The target is UPF0275 protein PM0493 from Pasteurella multocida.

Target sequence: MKLVFSHVYDKSGNYIFPYCSPEESTIDYDSEEYVSRYITFHPNDVLEELYDESITNRFIGVDEIEALIDYENVKIGHWLYEEGCELEDYDPEETTYVVISRKELIYLLEKWDEFLAKPIIDPHYQEIIDTKEAYL

Starting minibinder sequence: RRIRNFDMHLPGSTARLRKQLVNVVEQVIRYLEKTGLSDEDHDLVIIVNGQEYEVIIRYDPEYDEYDVEVYEL

Modelled complex:
């Protein structure tokens, strides 16, 4: 998938914040939307958990956009359930998510950290990240 | 907090573009809420598909709701 790293800026110049969004696509925008929202709002230090191969089933998300490590994949969405969740708490009709490979998510988060480390000289500056580059 | 009105002043825009803009505006609102800036008005610039858009977010304290307008720049 292709995602865009950008800035929103106040016209009065009072603040600028970074966000991730889908690149223009005509096919499956919903998967790109969930992943991009996670990139924008992910908690601190999630890369440490993603690097740890012994972690096979763990939440690494915030309440509005949840992310769950599921072995070599990550589920990103809403109303996710861990392995061993009691069935009476589970509501499959409310569960909605997309799946991204753990390796691709690591690559995206590394690129996001690099983007955030750059000084903001031009607020129109954008980066397009292709997750296929994770395999190169 | 709910968006009461979401007015896109974008003649000839596609449904896809409008969906992209809704996604970015929702992220902006979430940022404003997390940083304690959501109880005031904002006049912002966003970039979608290489095009600049103005986003005006108004907070109505009477109803605790937002009104949003979007213009192409």
């Amino acid at each position: 998938m292709k995602l865009v790293f950008s800035h929103v800026y106040d016209k009065s110049g009072n603040y600028i914040f970074p966000y991730c969004s889908p690149e223009e696509s005509t096919i499956d925008y919903d998967s790109e939307e969930y992943v991009s929202r996670y990139i924008t709002f992910h908690p601190n230090d999630v890369l440490e958990e993603l690097y740890d191969e012994s972690i096979t089933n763990r939440f690494i998300g915030v309440d509005e956009i949840e992310a769950l490590i599921d072995y070599e994949n990550v589920k990103i969405g809403h109303w996710l359930y861990e392995e061993g969740c009691e069935l009476e708490d589970y509501d499959p009709e409310e569960t909605t998510y997309v799946v991204i490979s753990r390796k691709e998510l690591i690559y995206l988060l590394e690129k996001w950290d690099e983007f955030l480390a750059k000084p903001i000289i031009d607020p129109h500056y954008q980066e397009i990240i292709d997750t296929k580059e994770a395999y190169l | 907090r709910r968006i009461r009105n979401f007015d896109m002043h974008l003649p000839g825009s596609t449904a896809r573009l409008r969906k992209q803009l809704v996604n970015v505006v929702e992220q902006v609102i979430r940022y404003l809420e997390k940083t304690g800036l959501s109880d005031e008005d904002h006049d912002l610039v966003i970039i979608v598909n290489g095009q600049e858009y103005e986003v005006i977010i108004r907070y109505d304290p009477e109803y605790d709701e937002y009104d949003v307008e979007v213009y192409e720049l």

All structures and outcomes here are computed predictions, not laboratory measurements.

## Candidate 1

The binder changes V to T at position 24, V to I at position 45 and N to H at position 49. Helical V24 rests on target Y19, strand residue V45 pairs its backbone with target Y9 and touches K11, and loop residue N49 meets target E24.

The candidate ranks worse than the start. T24 keeps its contact, I45 loses target K11, and H49 hydrogen-bonds to the target E23 backbone instead. A polar group against an aromatic ring or a poorer strand fit could be responsible, but neither is isolated.

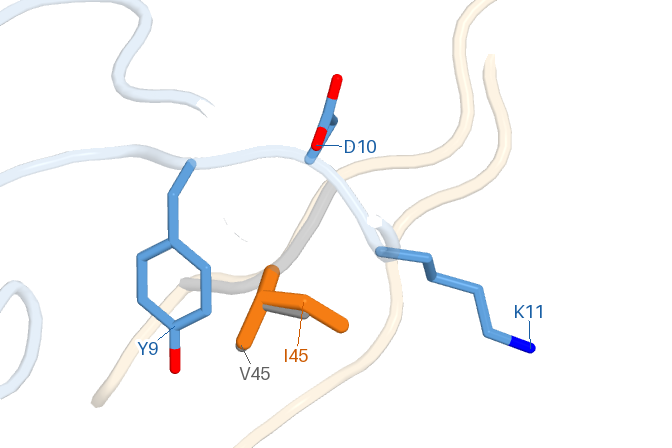
V to I at binder position 45, with the old side chain gray, the new one orange and target Y9, D10 and K11 blue. In every panel, a dashed line is a polar contact in that particular model; a bond that most other predictions lack is treated as absent in the text.

## Candidate 2

The substitutions are Q to I at position 27, H to M at position 42 and N to R at position 49. From the binder helix, Q27 hydrogen-bonds to target T40 and the C20 backbone while lying against R37 and F41. Binder H42 has no stable partner, and N49 touches target E24.

Predicted binding is weaker. R49 forms a salt bridge with target E24 and M42 grazes target I16, but the nonpolar I27 makes neither hydrogen bond. That loss plausibly outweighs the gains.

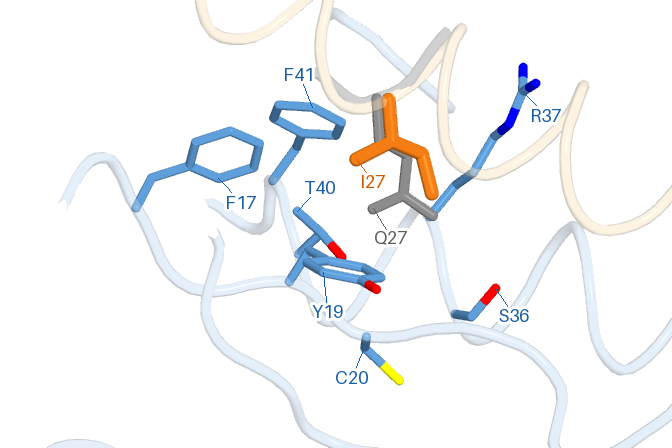
Q to I at binder position 27, with target C20, R37, T40 and F41.

## Candidate 3

The binder helix changes E to Q at position 26. E26 forms a salt bridge with target R37 but also sits near the like charge of target E33.

The calculation disfavors the change. Q26 holds no lasting contact, and binder Q27 also loses touch with target R37. The attraction to R37 appears to be worth more than relief from repulsion.

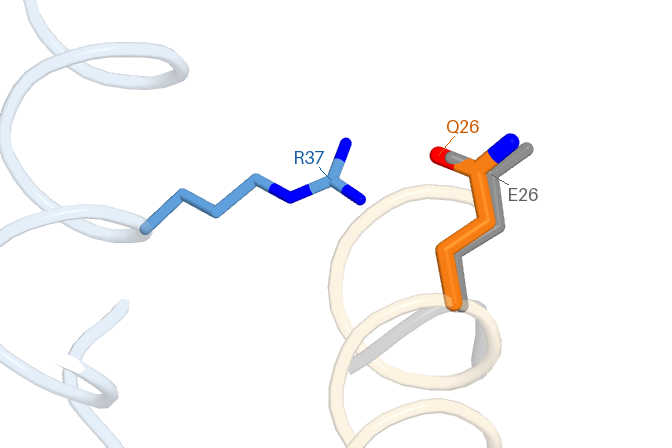
E to Q at binder position 26, with target R37.

## Candidate 4

A single substitution, Q to H at position 27, replaces the binder amide that bonds to target C20 and T40.

This ranks far worse. H27 retains only the contact with target R37, and the salt bridges from binder K19 and E26 disappear. A rigid ring probably cannot reproduce glutamine's bonding geometry, unsettling contacts along the helix.

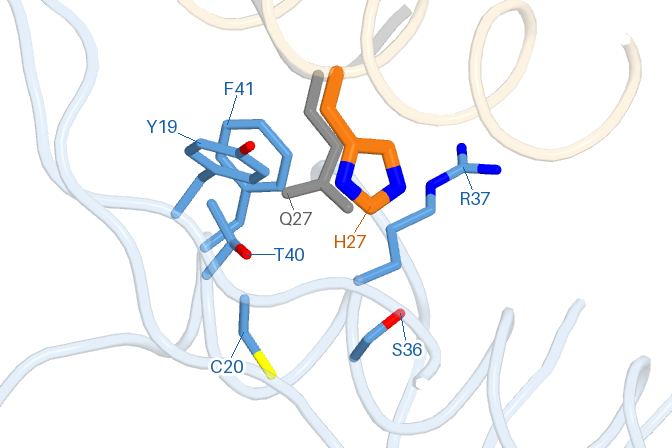
Q to H at binder position 27, with target C20, R37, T40 and F41.

## Candidate 5

This candidate combines R to I at position 16, Q to Y at position 20 and H to I at position 42. Binder R16 brushes target S25 and Y29, Q20 lies against target Y29, and H42 has no regular partner.

The ranking is about the same, so the start remains the best design so far. Y20 hydrogen-bonds to target S21, while both isoleucines make only glancing contact. Losses elsewhere, including the bond from binder I47 to target Y19, may offset the gain.

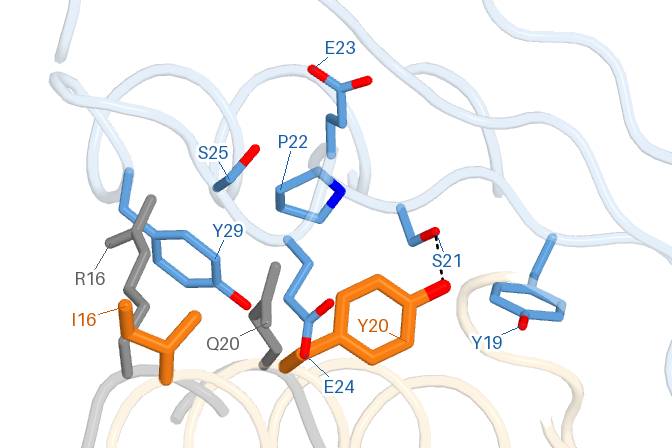
Q to Y at binder position 20 and R to I at position 16, with target S21, E24, S25 and Y29.

## Candidate 6

The substitution is V to Y at position 24, where the binder's valine sits against target Y19.

Predicted binding is much weaker. Y24 adds a hydrogen bond to target S6, but binder E26 loses its salt bridge and Q27 its bond to target C20. The large ring likely displaces the helix from more valuable contacts.

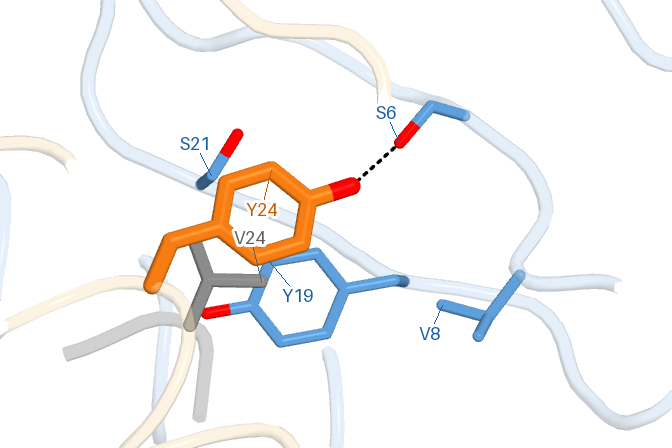
V to Y at binder position 24, with target S6, V8, Y19 and S21.

## Candidate 7

The binder helix changes K to R at position 19. K19 leans on target Y29 and forms a salt bridge with D30.

The candidate ranks better and becomes the best design so far. R19 keeps both contacts and adds a salt bridge to target E33, although binder D43 loses a backbone bond to target K11. Arginine's broad charged group probably spans the two acids better than lysine's amine.

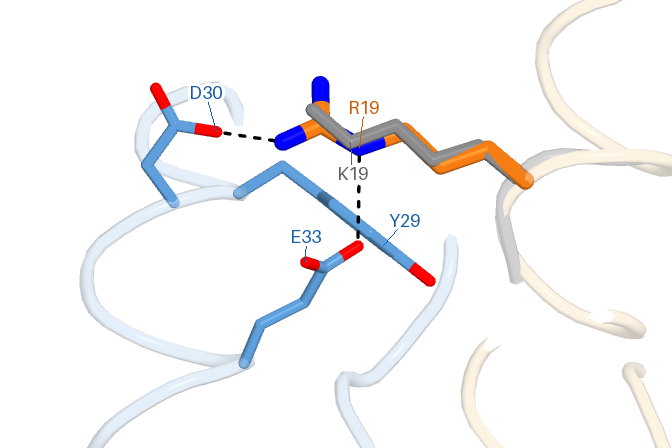
K to R at binder position 19, with target Y29, D30 and E33.

## Candidate 8

The substitution is N to K at position 23. In the best design so far, binder N23 touches target E33 and hydrogen-bonds to R37.

The calculation strongly disfavors it. K23 gives up the R37 bond and forms a salt bridge with target E33, while binder R19 loses target Y29, D30 and E33. The two positive side chains, a helical turn apart, may compete for one acidic patch.

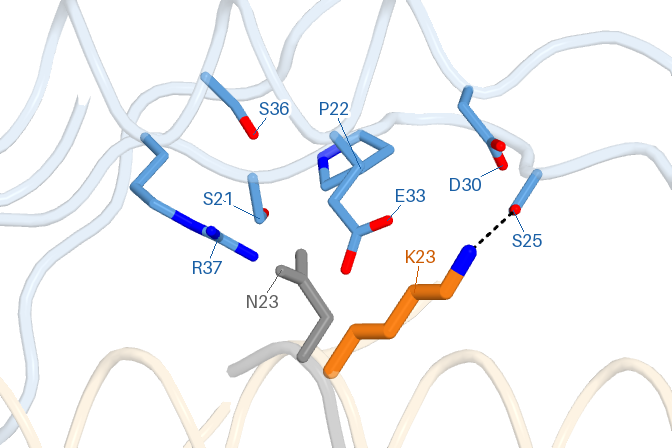
N to K at binder position 23, with target D30, E33 and R37.

## Candidate 9

The binder changes R to H at position 30, L to D at position 44 and I to F at position 47. R30 touches target F41 and pairs with the charge of E64. On the binder strand, L44 contacts target V8, D10 and I16, and I47 contacts target Y19, H124 and Q126.

The result ranks worse. H30 lacks the salt bridge, D44 keeps only target I16, and F47 loses target Q126. Placing an acid beside nonpolar V8 and acidic D10 is one plausible cost among the three.

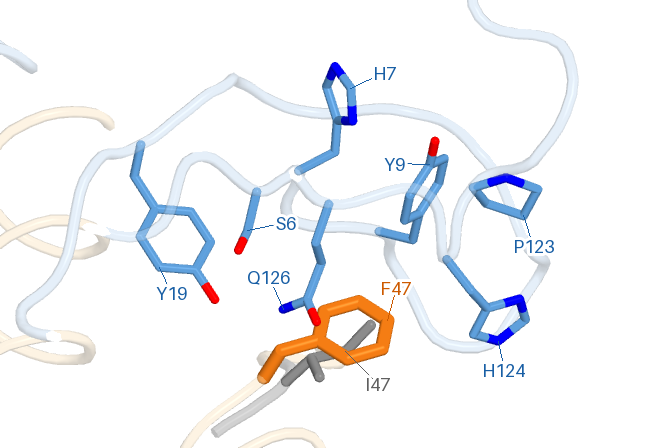
I to F at binder position 47, with target Y9, Y19, H124 and Q126.

## Candidate 10

The helix takes R to Q at position 16, R to E at position 30 and Y to M at position 31. Binder R16 bonds to the target E24 backbone, R30 meets target F41 and E64, and Y31 touches target F17 and bonds to the I16 backbone.

Predicted binding is stronger, and all three substitutions are carried forward. M31 lies against target F17 and F41, Q16 has no stable contact, and E30 still touches target F41 and E64 without the salt bridge. Flexible methionine may suit the two aromatic rings, but its contribution is not isolated, and the contacts do not explain why an acid is tolerated beside E64.

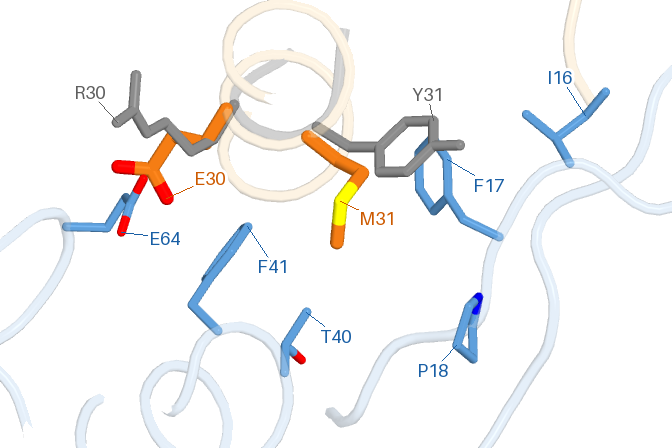
Y to M at binder position 31 and R to E at position 30, with target I16, F17, F41 and E64.

## Candidate 11

The substitutions are V to L at position 28, E to N at position 30 and E to K at position 52. Binder V28 touches target F17, E30 touches target F41 and E64, and strand residue E52 hydrogen-bonds to target Y9 and H124.

This combination ranks far worse. L28 reaches target V8, but N30 loses target E64 and K52 loses target Y9. Binder residues 45 to 47 also shed packing against target V8 and Y9, suggesting a loosened strand interface.

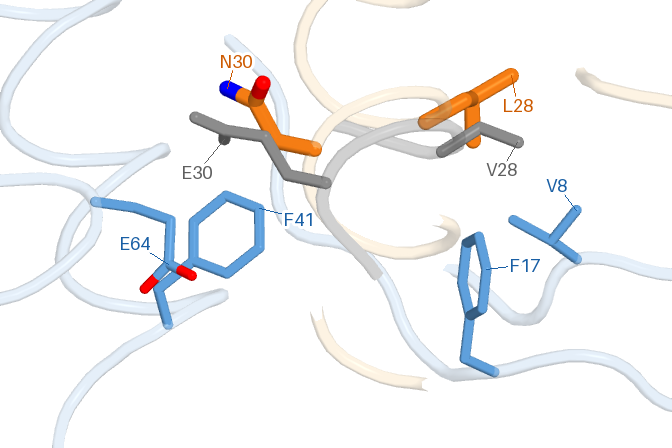
V to L at binder position 28 and E to N at position 30, with target V8, F17, F41 and E64.

## Candidate 12

The binder changes N to L at position 23, replacing the amide that touches target E33 and bonds to R37.

Predicted binding weakens. L23 rests on target Y29 and E33 but cannot bond to R37, whose salt bridge shifts from binder E26 to E30. As with lysine here, losing asparagine's hydrogen bond probably contributes.

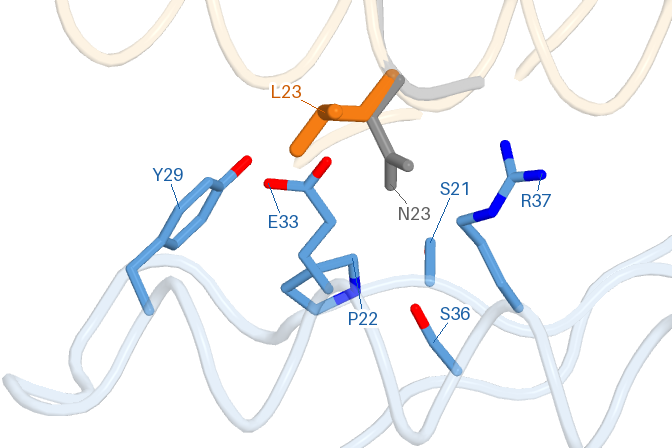
N to L at binder position 23, with target Y29, E33 and R37.

## Candidate 13

This candidate carries Q to F at position 20, Q to H at position 27 and I to K at position 47. Binder Q20 touches target Y29, Q27 bonds to target C20 and T40, and I47 contacts target Y9, Y19, H124 and Q126.

It is heavily disfavored by the calculation. F20 moves to target E23 and E24, H27 trades its predecessor's bonds for one to target Y19, and K47 keeps only target Q126. Binder R19 loses its salt bridges. H27 alone ranks far worse in candidate 4, making it a likely contributor.

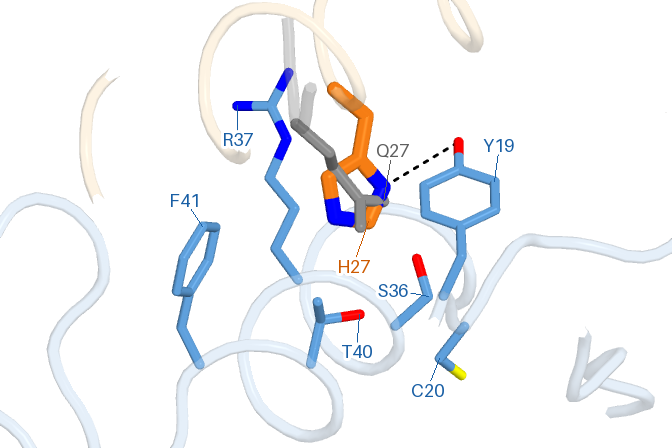
Q to H at binder position 27, with target Y19, C20, S36, R37 and T40.

## Candidate 14

The binder changes E to W at position 26, V to D at position 45 and E to W at position 54. E26 and E54 form salt bridges with target R37 and K11 respectively, and V45 lies against target Y9 and K11.

Predicted binding is far weaker. Both salt bridges go, W26 finds no lasting partner, and W54 simply rests on target K11. D45 keeps the backbone bond to target Y9 without valine's packing. Lost charge pairing and lost nonpolar contact may both matter.

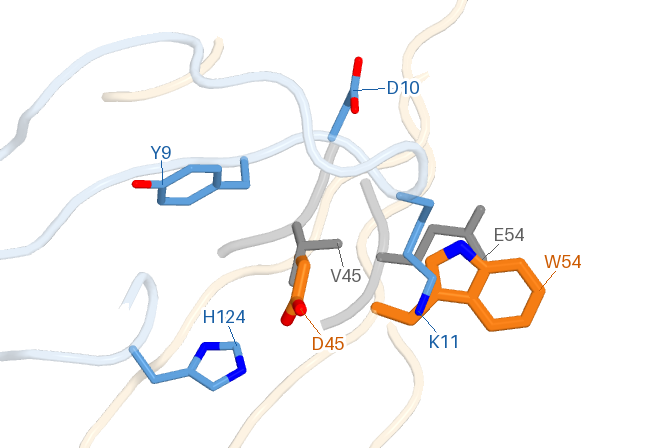
V to D at binder position 45 and E to W at position 54, with target Y9, D10, K11 and H124.

## Candidate 15

The substitution is V to I at position 28, where the binder helix touches target F17.

The candidate ranks worse. I28 keeps F17 and adds target V8, while binder I47 loses target Y9 and gains a backbone bond to Q126. Candidate 11, with leucine here, also loses that Y9 contact, so extra bulk may disturb the adjoining strand.

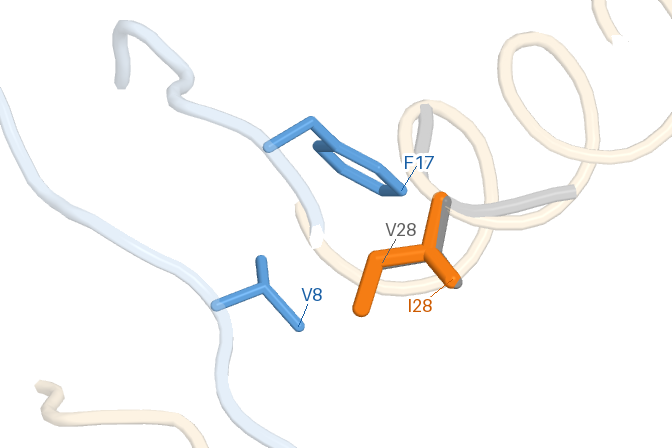
V to I at binder position 28, with target V8 and F17.

## Candidate 16

The binder helix changes K to R at position 34. K34 only skims target F41 and E64.

Predicted binding is essentially unchanged, and the substitution is not kept. R34 settles against target F41 but forms no salt bridge, so this apparently peripheral contact seems to add little.

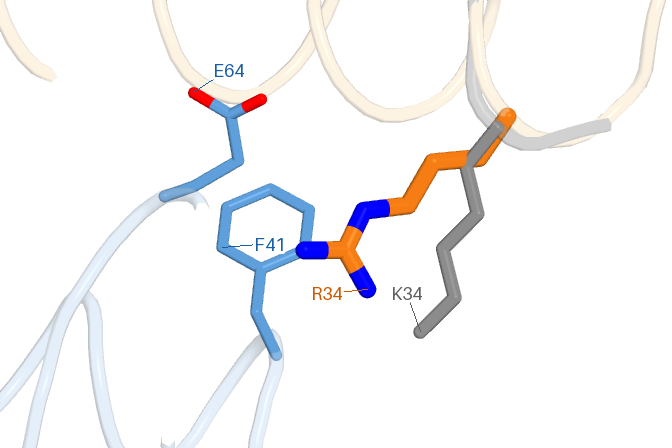
K to R at binder position 34, with target F41 and E64.

## Candidate 17

The substitutions are E to V at position 30, M to I at position 31 and V to I at position 45. Binder E30 touches target F41 and E64, M31 touches target F17 and F41, and V45 touches target Y9 and K11.

The calculation disfavors the set. V30 and I31 keep the same partners and I45 keeps its backbone bond, but binder I45 and I47 both lose packing against target Y9. Candidate 1 also contains I45 and ranks worse, hinting that valine fits better, though neither tests it alone.

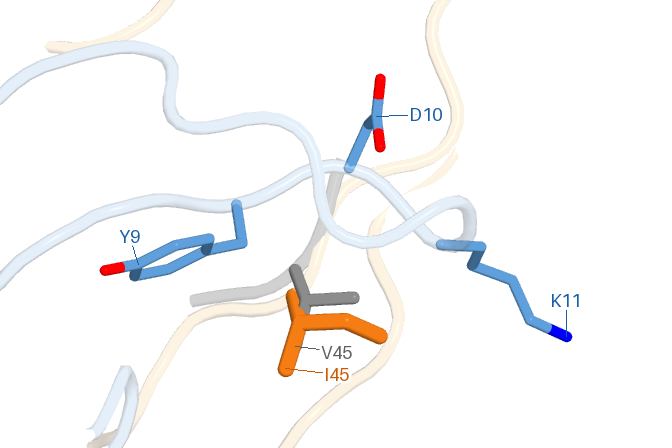
V to I at binder position 45, with target Y9, D10 and K11.

## The resulting design

The best design overall is candidate 10, which ranks better than the start. It carries R to Q at position 16, K to R at position 19, R to E at position 30 and Y to M at position 31.

Final sequence: RRIRNFDMHLPGSTAQLRRQLVNVVEQVIEMLEKTGLSDEDHDLVIIVNGQEYEVIIRYDPEYDEYDVEVYEL

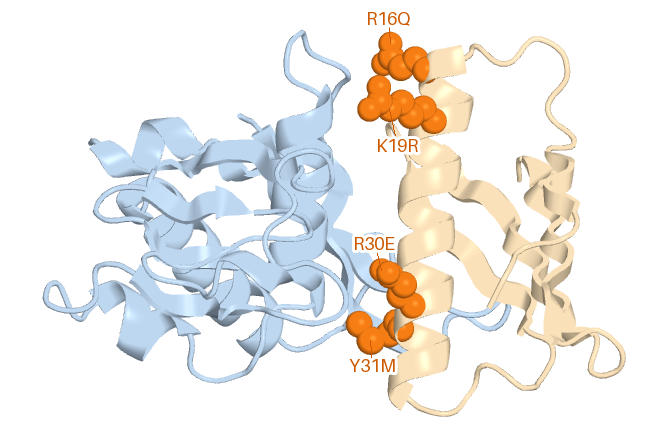
The final complex, with the target pale blue, the binder pale orange and side chains that differ from the start as orange spheres.

The predictions favor a binder that meets this target with a helix and a paired strand. On the helix, they favor arginine at 19 for target D30 and E33, asparagine at 23 and glutamate at 26 for target R37, and glutamine at 27 for target C20 and T40. Compact valines at 24 and 28 suit target Y19 and F17. Methionine at 31, against target F17 and F41, is favored as part of a set with Q16 and E30.

On the strands, where the evidence comes only from combined substitutions, the favored design keeps nonpolar residues at 44 to 47 along target V8 and Y9, with V45 pairing backbones with Y9. It also keeps glutamate at 52 for target Y9 and H124, and at 54 for target K11.

The predictions disfavor histidine at 27, a large ring at 24, extra bulk at 28, lysine or leucine at 23, and loss of the charge at 26. New contacts generally do not help predicted binding when they come at the expense of the helix's polar network around target E33, R37 and C20.